# Reading a nanobody interface with an Archaeoglobus UPF0235 protein

The target, UPF0235 protein H0Z19_03330 from Archaeoglobus, or possibly one domain of it: MSKIEDAIKEVKDGVLISLHVSPGSKDVSFGYDEWRKAIEVKLKSPAKEGKANRELLNIFKEIFGEAEIVSGEKSRSKVLKVKGDKDSVVERLRELIG

The starting binder, a nanobody of 120 residues: QVQLQESGGGSVQAGGSLRLSCVASGSISKIIVMDWYRQAPGKQRELVAGINSIDITRYGDFVKGRFTISRDNAKNTVYLQMDSLKPEDTAVYYCAAELDDDSAPDGYYWGHGTQVTVSS

This is the structural model for those sequences.
């Protein structure tokens, strides 16, 4: 059983999500990295020229309405801020991971 | 360009405790993850503990609740409290930092290491 809640923290105006991003993958997919306590996100875009960040933000904006990178803009280890409460964000992430 | 300096290593008897410190200097505002790794002779380096920018912590399976990572942002210092030490914890312990910066493709900057020796 993955502990998705361990990757997120509720804040006053949203939810912070710890991510580990793998650019240049064949397909987009979601997982949970128990070792890092982070949501694993595989992206198709390469890491160059902000393409992976744009793909990531587009995906998360589609899911949660709003999304921004608050940490790790130039790193595979990122923190995103999305709208919602902790329970709703966890439920949506669980659905994405399966 | 981050410099990491470990301290607090030494020799203790099995069952004892040590507290390691890692002081960061330089471009510290770019640090997004701080980790402790260890390497014993003849073994591969392995993660002991880590803490990210929003204080989410992780531990190697072998830790089993015996070690605690913490951070003092005012001192730019990360600590590893090691309790219930066993002879198999004998290793060089390294502090590592991941920066929000694309100049290090391996992702990590490393300290020099501090020796921990646990006698039976």
């Amino acid at each position: 059983m993955s502990k998705i809640e361990d990757a997120i923290k509720e804040v006053k105006d949203g939810v912070l999500i710890s991510l580990h991003v793998s650019p240049g993958s064949k397909d987009v997919s979601f997982g949970y990295d128990e070792w890092r306590k982070a949501i694993e996100v595989k992206l198709k875009s390469p890491a160059k020229e902000g393409k992976a960040n744009r793909e990531l933000l587009n995906i998360f904006k589609e899911i949660f309405g709003e999304a921004e990178i608050v940490s790790g803009e130039k790193s595979r280890s990122k923190v995103l801020k999305v709208k919602g409460d902790k329970d709703s964000v966890v439920e949506r992430l669980r659905e994405l991971i399966g | 360009q981050v410099q990491l300096q470990e301290s607090g290593g030494g020799s203790v008897q099995a069952g004892g405790s040590l507290r390691l410190s890692c002081v960061a200097s330089g471009s510290i505002s770019k640090i997004i993850v701080m980790d402790w790794y260890r390497q014993a002779p003849g073994k591969q380096r392995e993660l002991v503990a880590g803490i990210n920018s929003i204080d989410i912590t992780r531990y190697g399976d072998f830790v089993k609740g015996r070690f605690t990572i913490s951070r003092d942002n005012a001192k730019n210092t990360v600590y590893l409290q090691m309790d219930s030490l066993k002879p198999e914890d004998t290793a060089v312990y390294y502090c590592a930092a991941e920066l929000d910066d694309d100049s290090a493709p391996d992702g990590y900057y490393w300290g020099h290491g501090t020796q921990v020796t646990v006698s039976s």

The site on the target spans helical residues D6 and A7, strand residues I8, K9, L16, S18, K37, S71, S77 and V79, and two loop segments, W35–R36 and G72–S75. Numbering runs sequentially along each chain and follows no antibody scheme. Residues belong to the binder unless identified as the target's.

All structures and binding outcomes here are computed predictions, not laboratory measurements. Each step is compared with the working design, initially the starting binder, and only substitutions that improve on it are carried forward.

## CDR1 and CDR2

Step 1. I32 in CDR1 rests against target G72 and S77. How would a binder differing only by I32A compare?

Prediction: Its expected affinity is roughly unchanged. A32 only grazes target S75 and S77, while binder R58 gains contact with target W35. The full bulk of isoleucine seems dispensable.

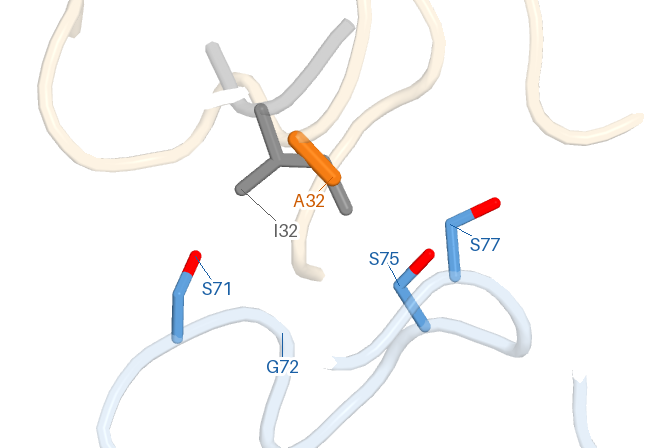
I32A near target S71, G72, S75 and S77, with the old side chain gray, the new one orange and the target blue. Throughout, dashed lines are the polar contacts of just the one model drawn; the text follows the consensus of the predictions, so the two can differ.

Step 2. In CDR2, S53 hydrogen-bonds to target S71 and I56 lies against target A7. Is S53R+I56K bad news for binding?

Prediction: Yes, modelled binding is far worse, and the binder cannot be placed reliably. Two long, positive side chains may fit poorly in these spaces, but neither can be singled out.

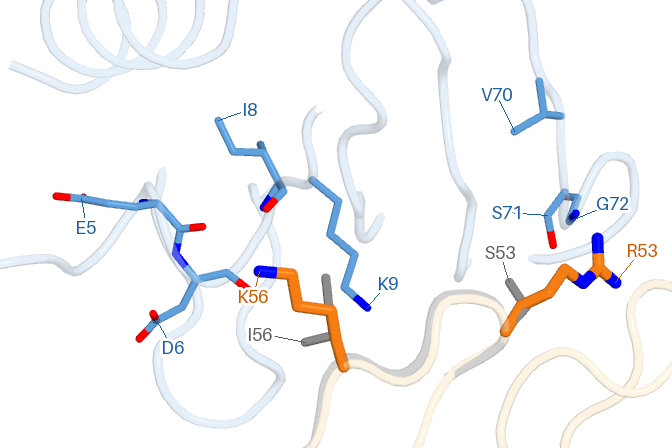
S53R+I56K laid onto the earlier design's pose, near target D6, K9 and S71.

Step 3. I32 contacts target G72 and S77, and I56 contacts target A7. If we make I32V+I56T, do we lose affinity?

Prediction: Yes, computed affinity falls. V32 only brushes target S71, G72, S75 and S77, and T56 skims target D6, S18 and K37. Looser packing may explain the loss, although binder D100 gains packing against target E73.

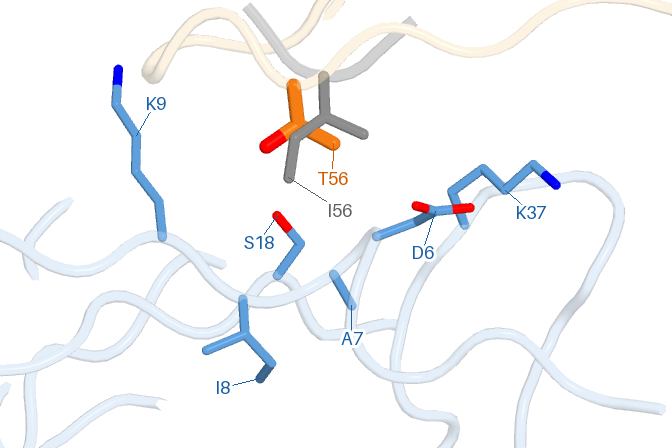
I56T with target D6, A7, S18 and K37.

Step 4. In CDR2, I54 nestles against target L16 and V79 and makes a backbone hydrogen bond to target K9, while R58 leans on target R36. Does I54N+R58W bind less well than the working design?

Prediction: Yes, it is predicted to bind much less well, with no dependable pose. Polar asparagine may suit the hydrophobic patch poorly, though the bulky tryptophan could also be responsible.

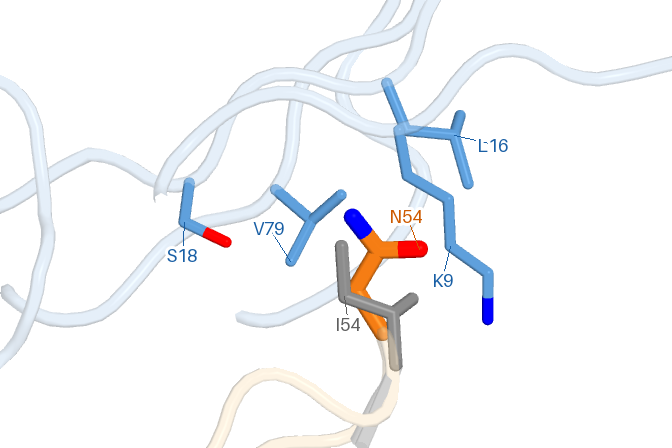
I54N with target K9, L16, S18 and V79.

## CDR3 and the target's G72–S75 loop

Step 5. D100 sits against target G72 and K74 and hydrogen-bonds to the backbone of target E73 and K74. How would you describe the impact of D100S?

Prediction: Most likely strongly negative, and the binder's position becomes uncertain. A carboxylate can accept hydrogen bonds from neighboring backbone amides, an arrangement that short, neutral serine probably cannot reproduce.

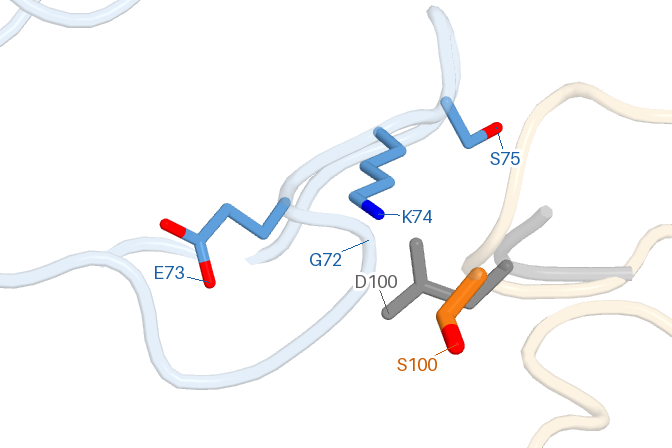
D100S beside target G72, E73, K74 and S75.

Step 6. With D100 holding the backbone of target E73 and K74, what does D100T do to affinity?

Prediction: It sharply reduces expected affinity and leaves no trustworthy pose. Threonine fares like serine, suggesting that a hydroxyl cannot replace the charge and geometry of aspartate.

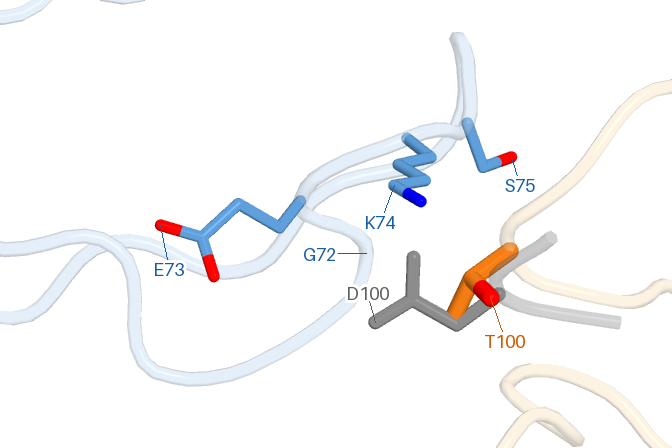
D100T beside target G72, E73, K74 and S75.

Step 7. D106 in CDR3 makes no consistent contact with the target. Imagine changing only this residue, as D106R: how would affinity compare?

Prediction: Modelled affinity is comparable. R106 has no lasting contact either, which probably explains why reversing the charge is tolerated.

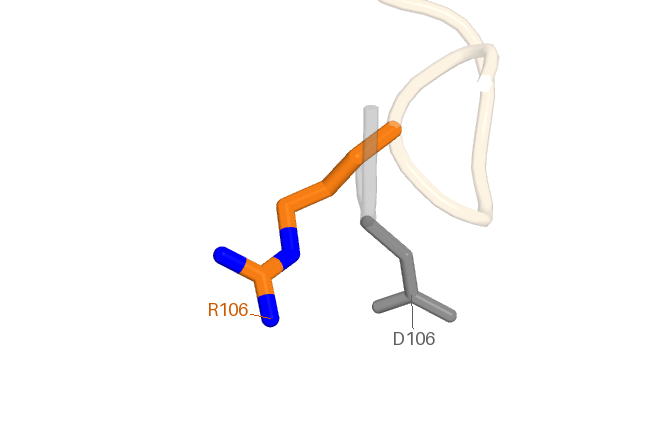
D106R, with no target residue near enough to draw.

Step 8. E98 hydrogen-bonds to target S75 and S77, whereas P105 has no regular partner on the target. Does E98Y+P105D spell trouble?

Prediction: Yes, computed binding suffers greatly, and no clear pose emerges. A tyrosine ring may be unable to reproduce the bonds of glutamate, and removing proline may also loosen CDR3.

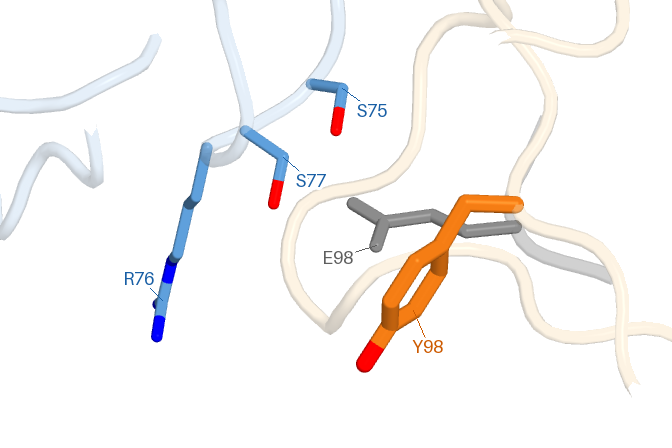
E98Y with target S75, R76 and S77.

## Across the binder's three loops

Step 9. In CDR2, N52 hydrogen-bonds to target S18 and R58 touches target R36. Do we lose affinity with N52L+R58H?

Prediction: Yes, predicted affinity falls steeply and the pose is unreliable. The leucine side chain cannot hydrogen-bond, and histidine has less reach than arginine. Either difference could matter.

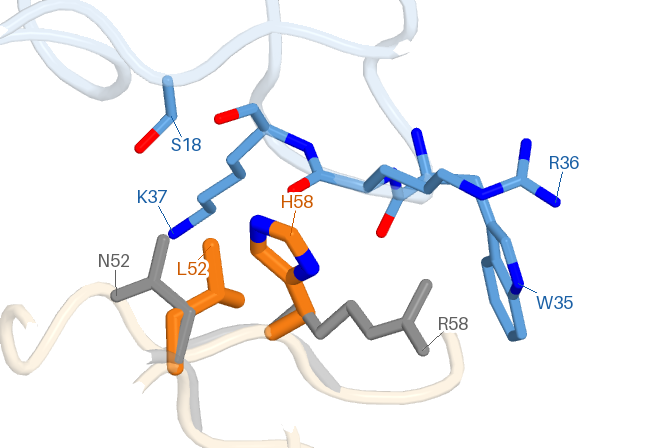
N52L+R58H laid onto the earlier design's pose, with target S18, W35, R36 and K37.

Step 10. I32 in CDR1 meets target G72 and S77. Does the I32Y variant bind less well?

Prediction: Yes, far less well in the model, with no settled placement. Since alanine is tolerated here, the likely problem is too little room for an aromatic ring.

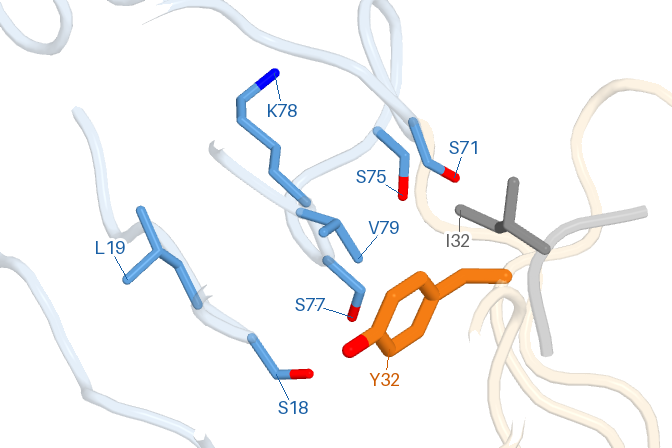
I32Y among target S18, S71, S75, S77 and V79.

Step 11. In CDR3, D101 lightly touches target K74 and P105 has no stable target contact. What is the impact of D101T+P105D?

Prediction: Negative, most likely. T101 grazes target K74 and S75, and D105 remains unengaged, so the contacts explain little. Lost attraction to the lysine or a more flexible loop could contribute.

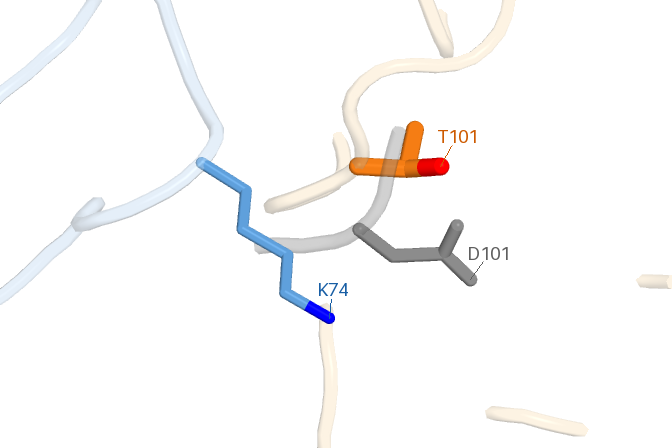
D101T beside target K74.

Step 12. V33 in CDR1 has no persistent target contact, and D55 in CDR2 just reaches target K9. What does V33R+D55E do to affinity?

Prediction: It greatly reduces modelled affinity and leaves the pose unresolved. The sparse original contacts do not explain this. A large arginine might disturb neighboring residues, but the two substitutions are not tested separately.

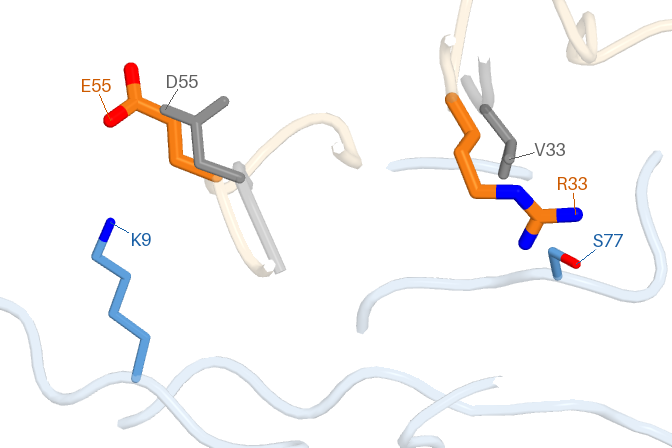
V33R+D55E with target K9 and S77.

Step 13. I56 in CDR2 presses against target A7. How would a version carrying I56T alone compare?

Prediction: Its expected affinity is far lower, and it cannot be positioned with confidence. Smaller, more polar threonine probably weakens a useful hydrophobic contact. The loss is milder alongside I32V in step 3, for reasons the contacts do not reveal.

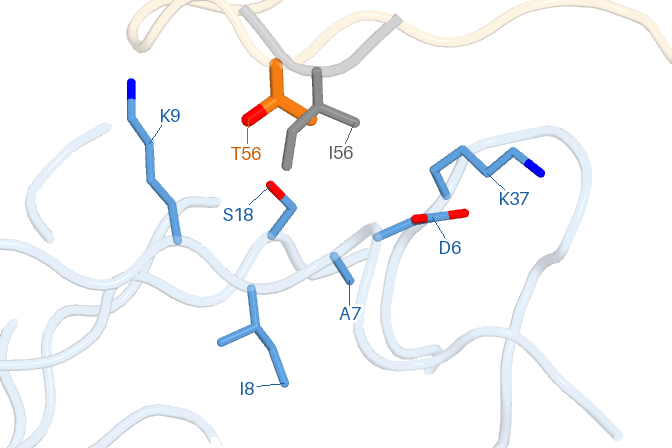
I56T near target D6, A7, I8 and K37.

Step 14. R58 in CDR2 lies along target R36. Is R58D bad news for binding?

Prediction: Yes, computed binding is much weaker, with no convincing pose. A negative charge near an arginine looks attractive, but this position may depend more on packing surface, of which aspartate offers little.

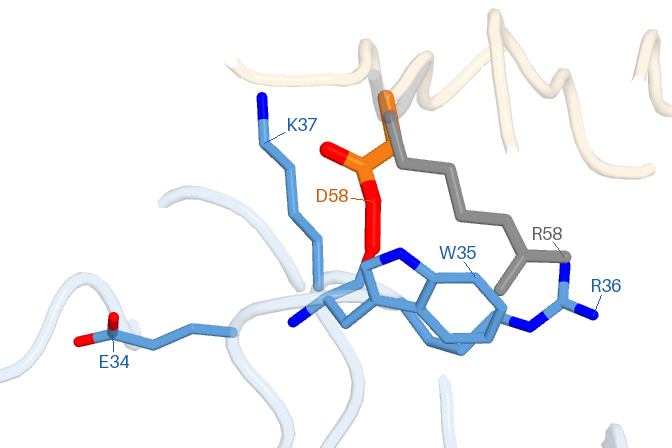
R58D with target E34, W35, R36 and K37.

## The rim of the interface and the target's W35–K37 segment

Step 15. Y108 in CDR3 has no sustained contact with the target. If we make Y108R, do we lose affinity?

Prediction: No, predicted affinity rises, and Y108R joins the working design. R108 also lacks a steady partner. Elsewhere, R58 gains contact with target W35 and E98 loses its hydrogen bond to target S75. These changes do not clearly explain the gain, which may be indirect.

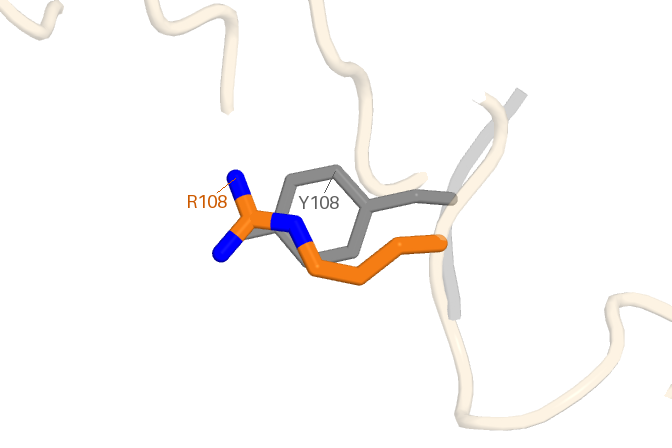
Y108R, with no target residue near enough to draw.

Step 16. R58 now rests against target W35, R36 and K37. Does the R58Y variant bind less well than the working design?

Prediction: No, it is modelled to bind better, and R58Y is kept. Y58 lies against target R36 and K37. Its ring plausibly preserves packing while removing a positive charge beside two basic residues.

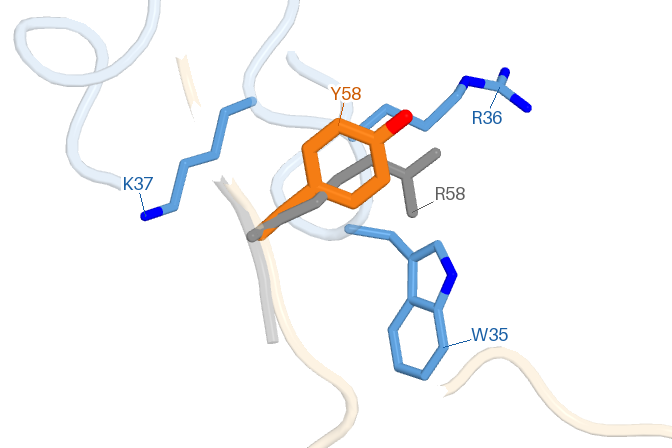
R58Y with target W35, R36 and K37.

Step 17. T57 in CDR2 hydrogen-bonds through its backbone to target K37. How would you describe the impact of T57I?

Prediction: Most likely negligible, so it is not adopted at this step. I57 makes the same bond, as expected of an interaction that does not use the side chain.

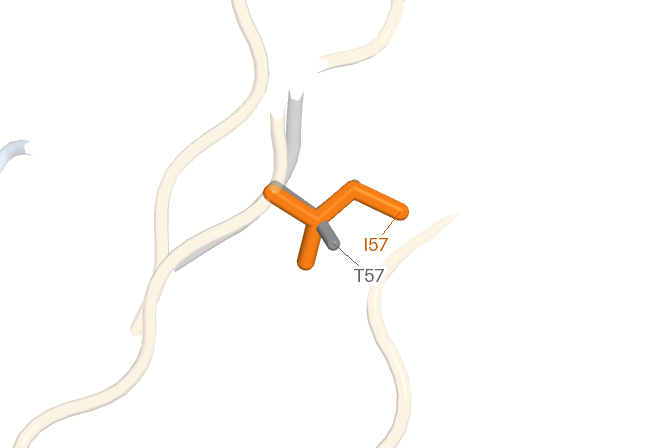
T57I, with no target residue near enough to draw.

Step 18. K30 in CDR1 brushes target V70 and S71, and T57 has its backbone bond to target K37. What does K30E+T57I do to affinity?

Prediction: It raises computed affinity, and both substitutions are carried forward. E30 hydrogen-bonds to target S71, I57 keeps the backbone bond, and binder D35 gains a salt bridge with target R36. Because T57I alone changes little, K30E probably drives the gain, perhaps by offering the serine hydroxyl an acceptor.

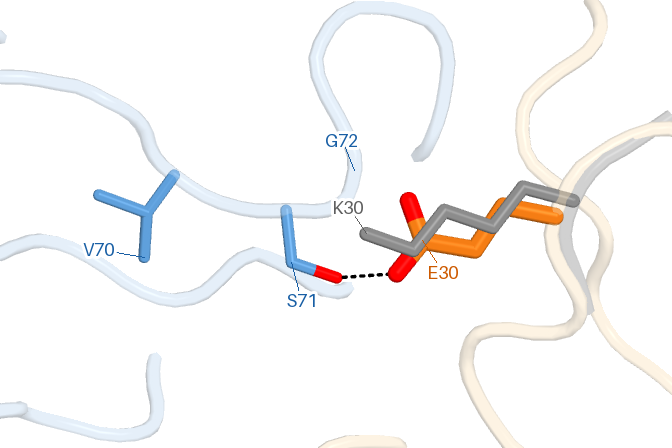
K30E with target V70, S71 and G72.

Step 19. Binder D35 in CDR1 forms a salt bridge with target R36. How would a version differing only by D35V compare?

Prediction: Its expected affinity is far lower, so D35 stays. V35 makes no lasting target contact. The hydrogen bond from binder Y37 to target R36 also disappears, as do the contacts of I56 and I57 with target K37. The salt bridge seems to hold this whole region in place.

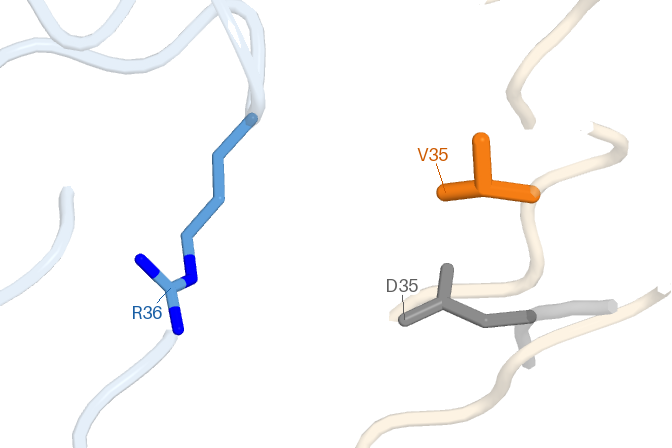
D35V beside target R36.

## The whole interface

The best design overall carries K30E+T57I+R58Y+Y108R: QVQLQESGGGSVQAGGSLRLSCVASGSISEIIVMDWYRQAPGKQRELVAGINSIDIIYYGDFVKGRFTISRDNAKNTVYLQMDSLKPEDTAVYYCAAELDDDSAPDGRYWGHGTQVTVSS

It is predicted to bind far better than the starting binder, and its interface is modelled with confidence.

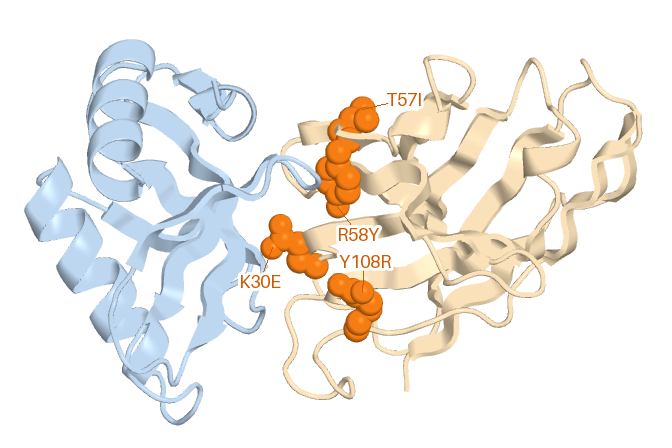
The final complex, with the target pale blue, the binder pale orange and side chains that differ from the start as orange spheres.

Along the target's S71–S77 stretch, the predictions favor carboxylates that accept hydrogen bonds. The clearest case is D100 against the backbone of target E73 and K74, where neither serine nor threonine serves. E30 at target S71 and E98 at target S77 fit the same pattern, though both are changed only in pairs. Position 32 accepts isoleucine or alanine but not tyrosine.

At the target's helix and strands, the predictions favor hydrophobic side chains: I56 against target A7 and, less certainly, I54 against target L16 and V79. Small, polar N52 and S53 bond to target S18 and S71 respectively, and also look worth keeping on the evidence of paired substitutions.

Around target W35–K37, they favor an acid at binder position 35 to pair with target R36, and a broad, neutral tyrosine at 58. Framework residues help, with Y37 bonding to target R36 and L47 resting on target W35. Arginine is preferred to tyrosine at 108 for unclear reasons, despite ending up near the like charge of target R36.

The predictions argue most directly against removing the acid at 35 or 100, crowding position 32, making 56 smaller and more polar, or shortening 58 to aspartate.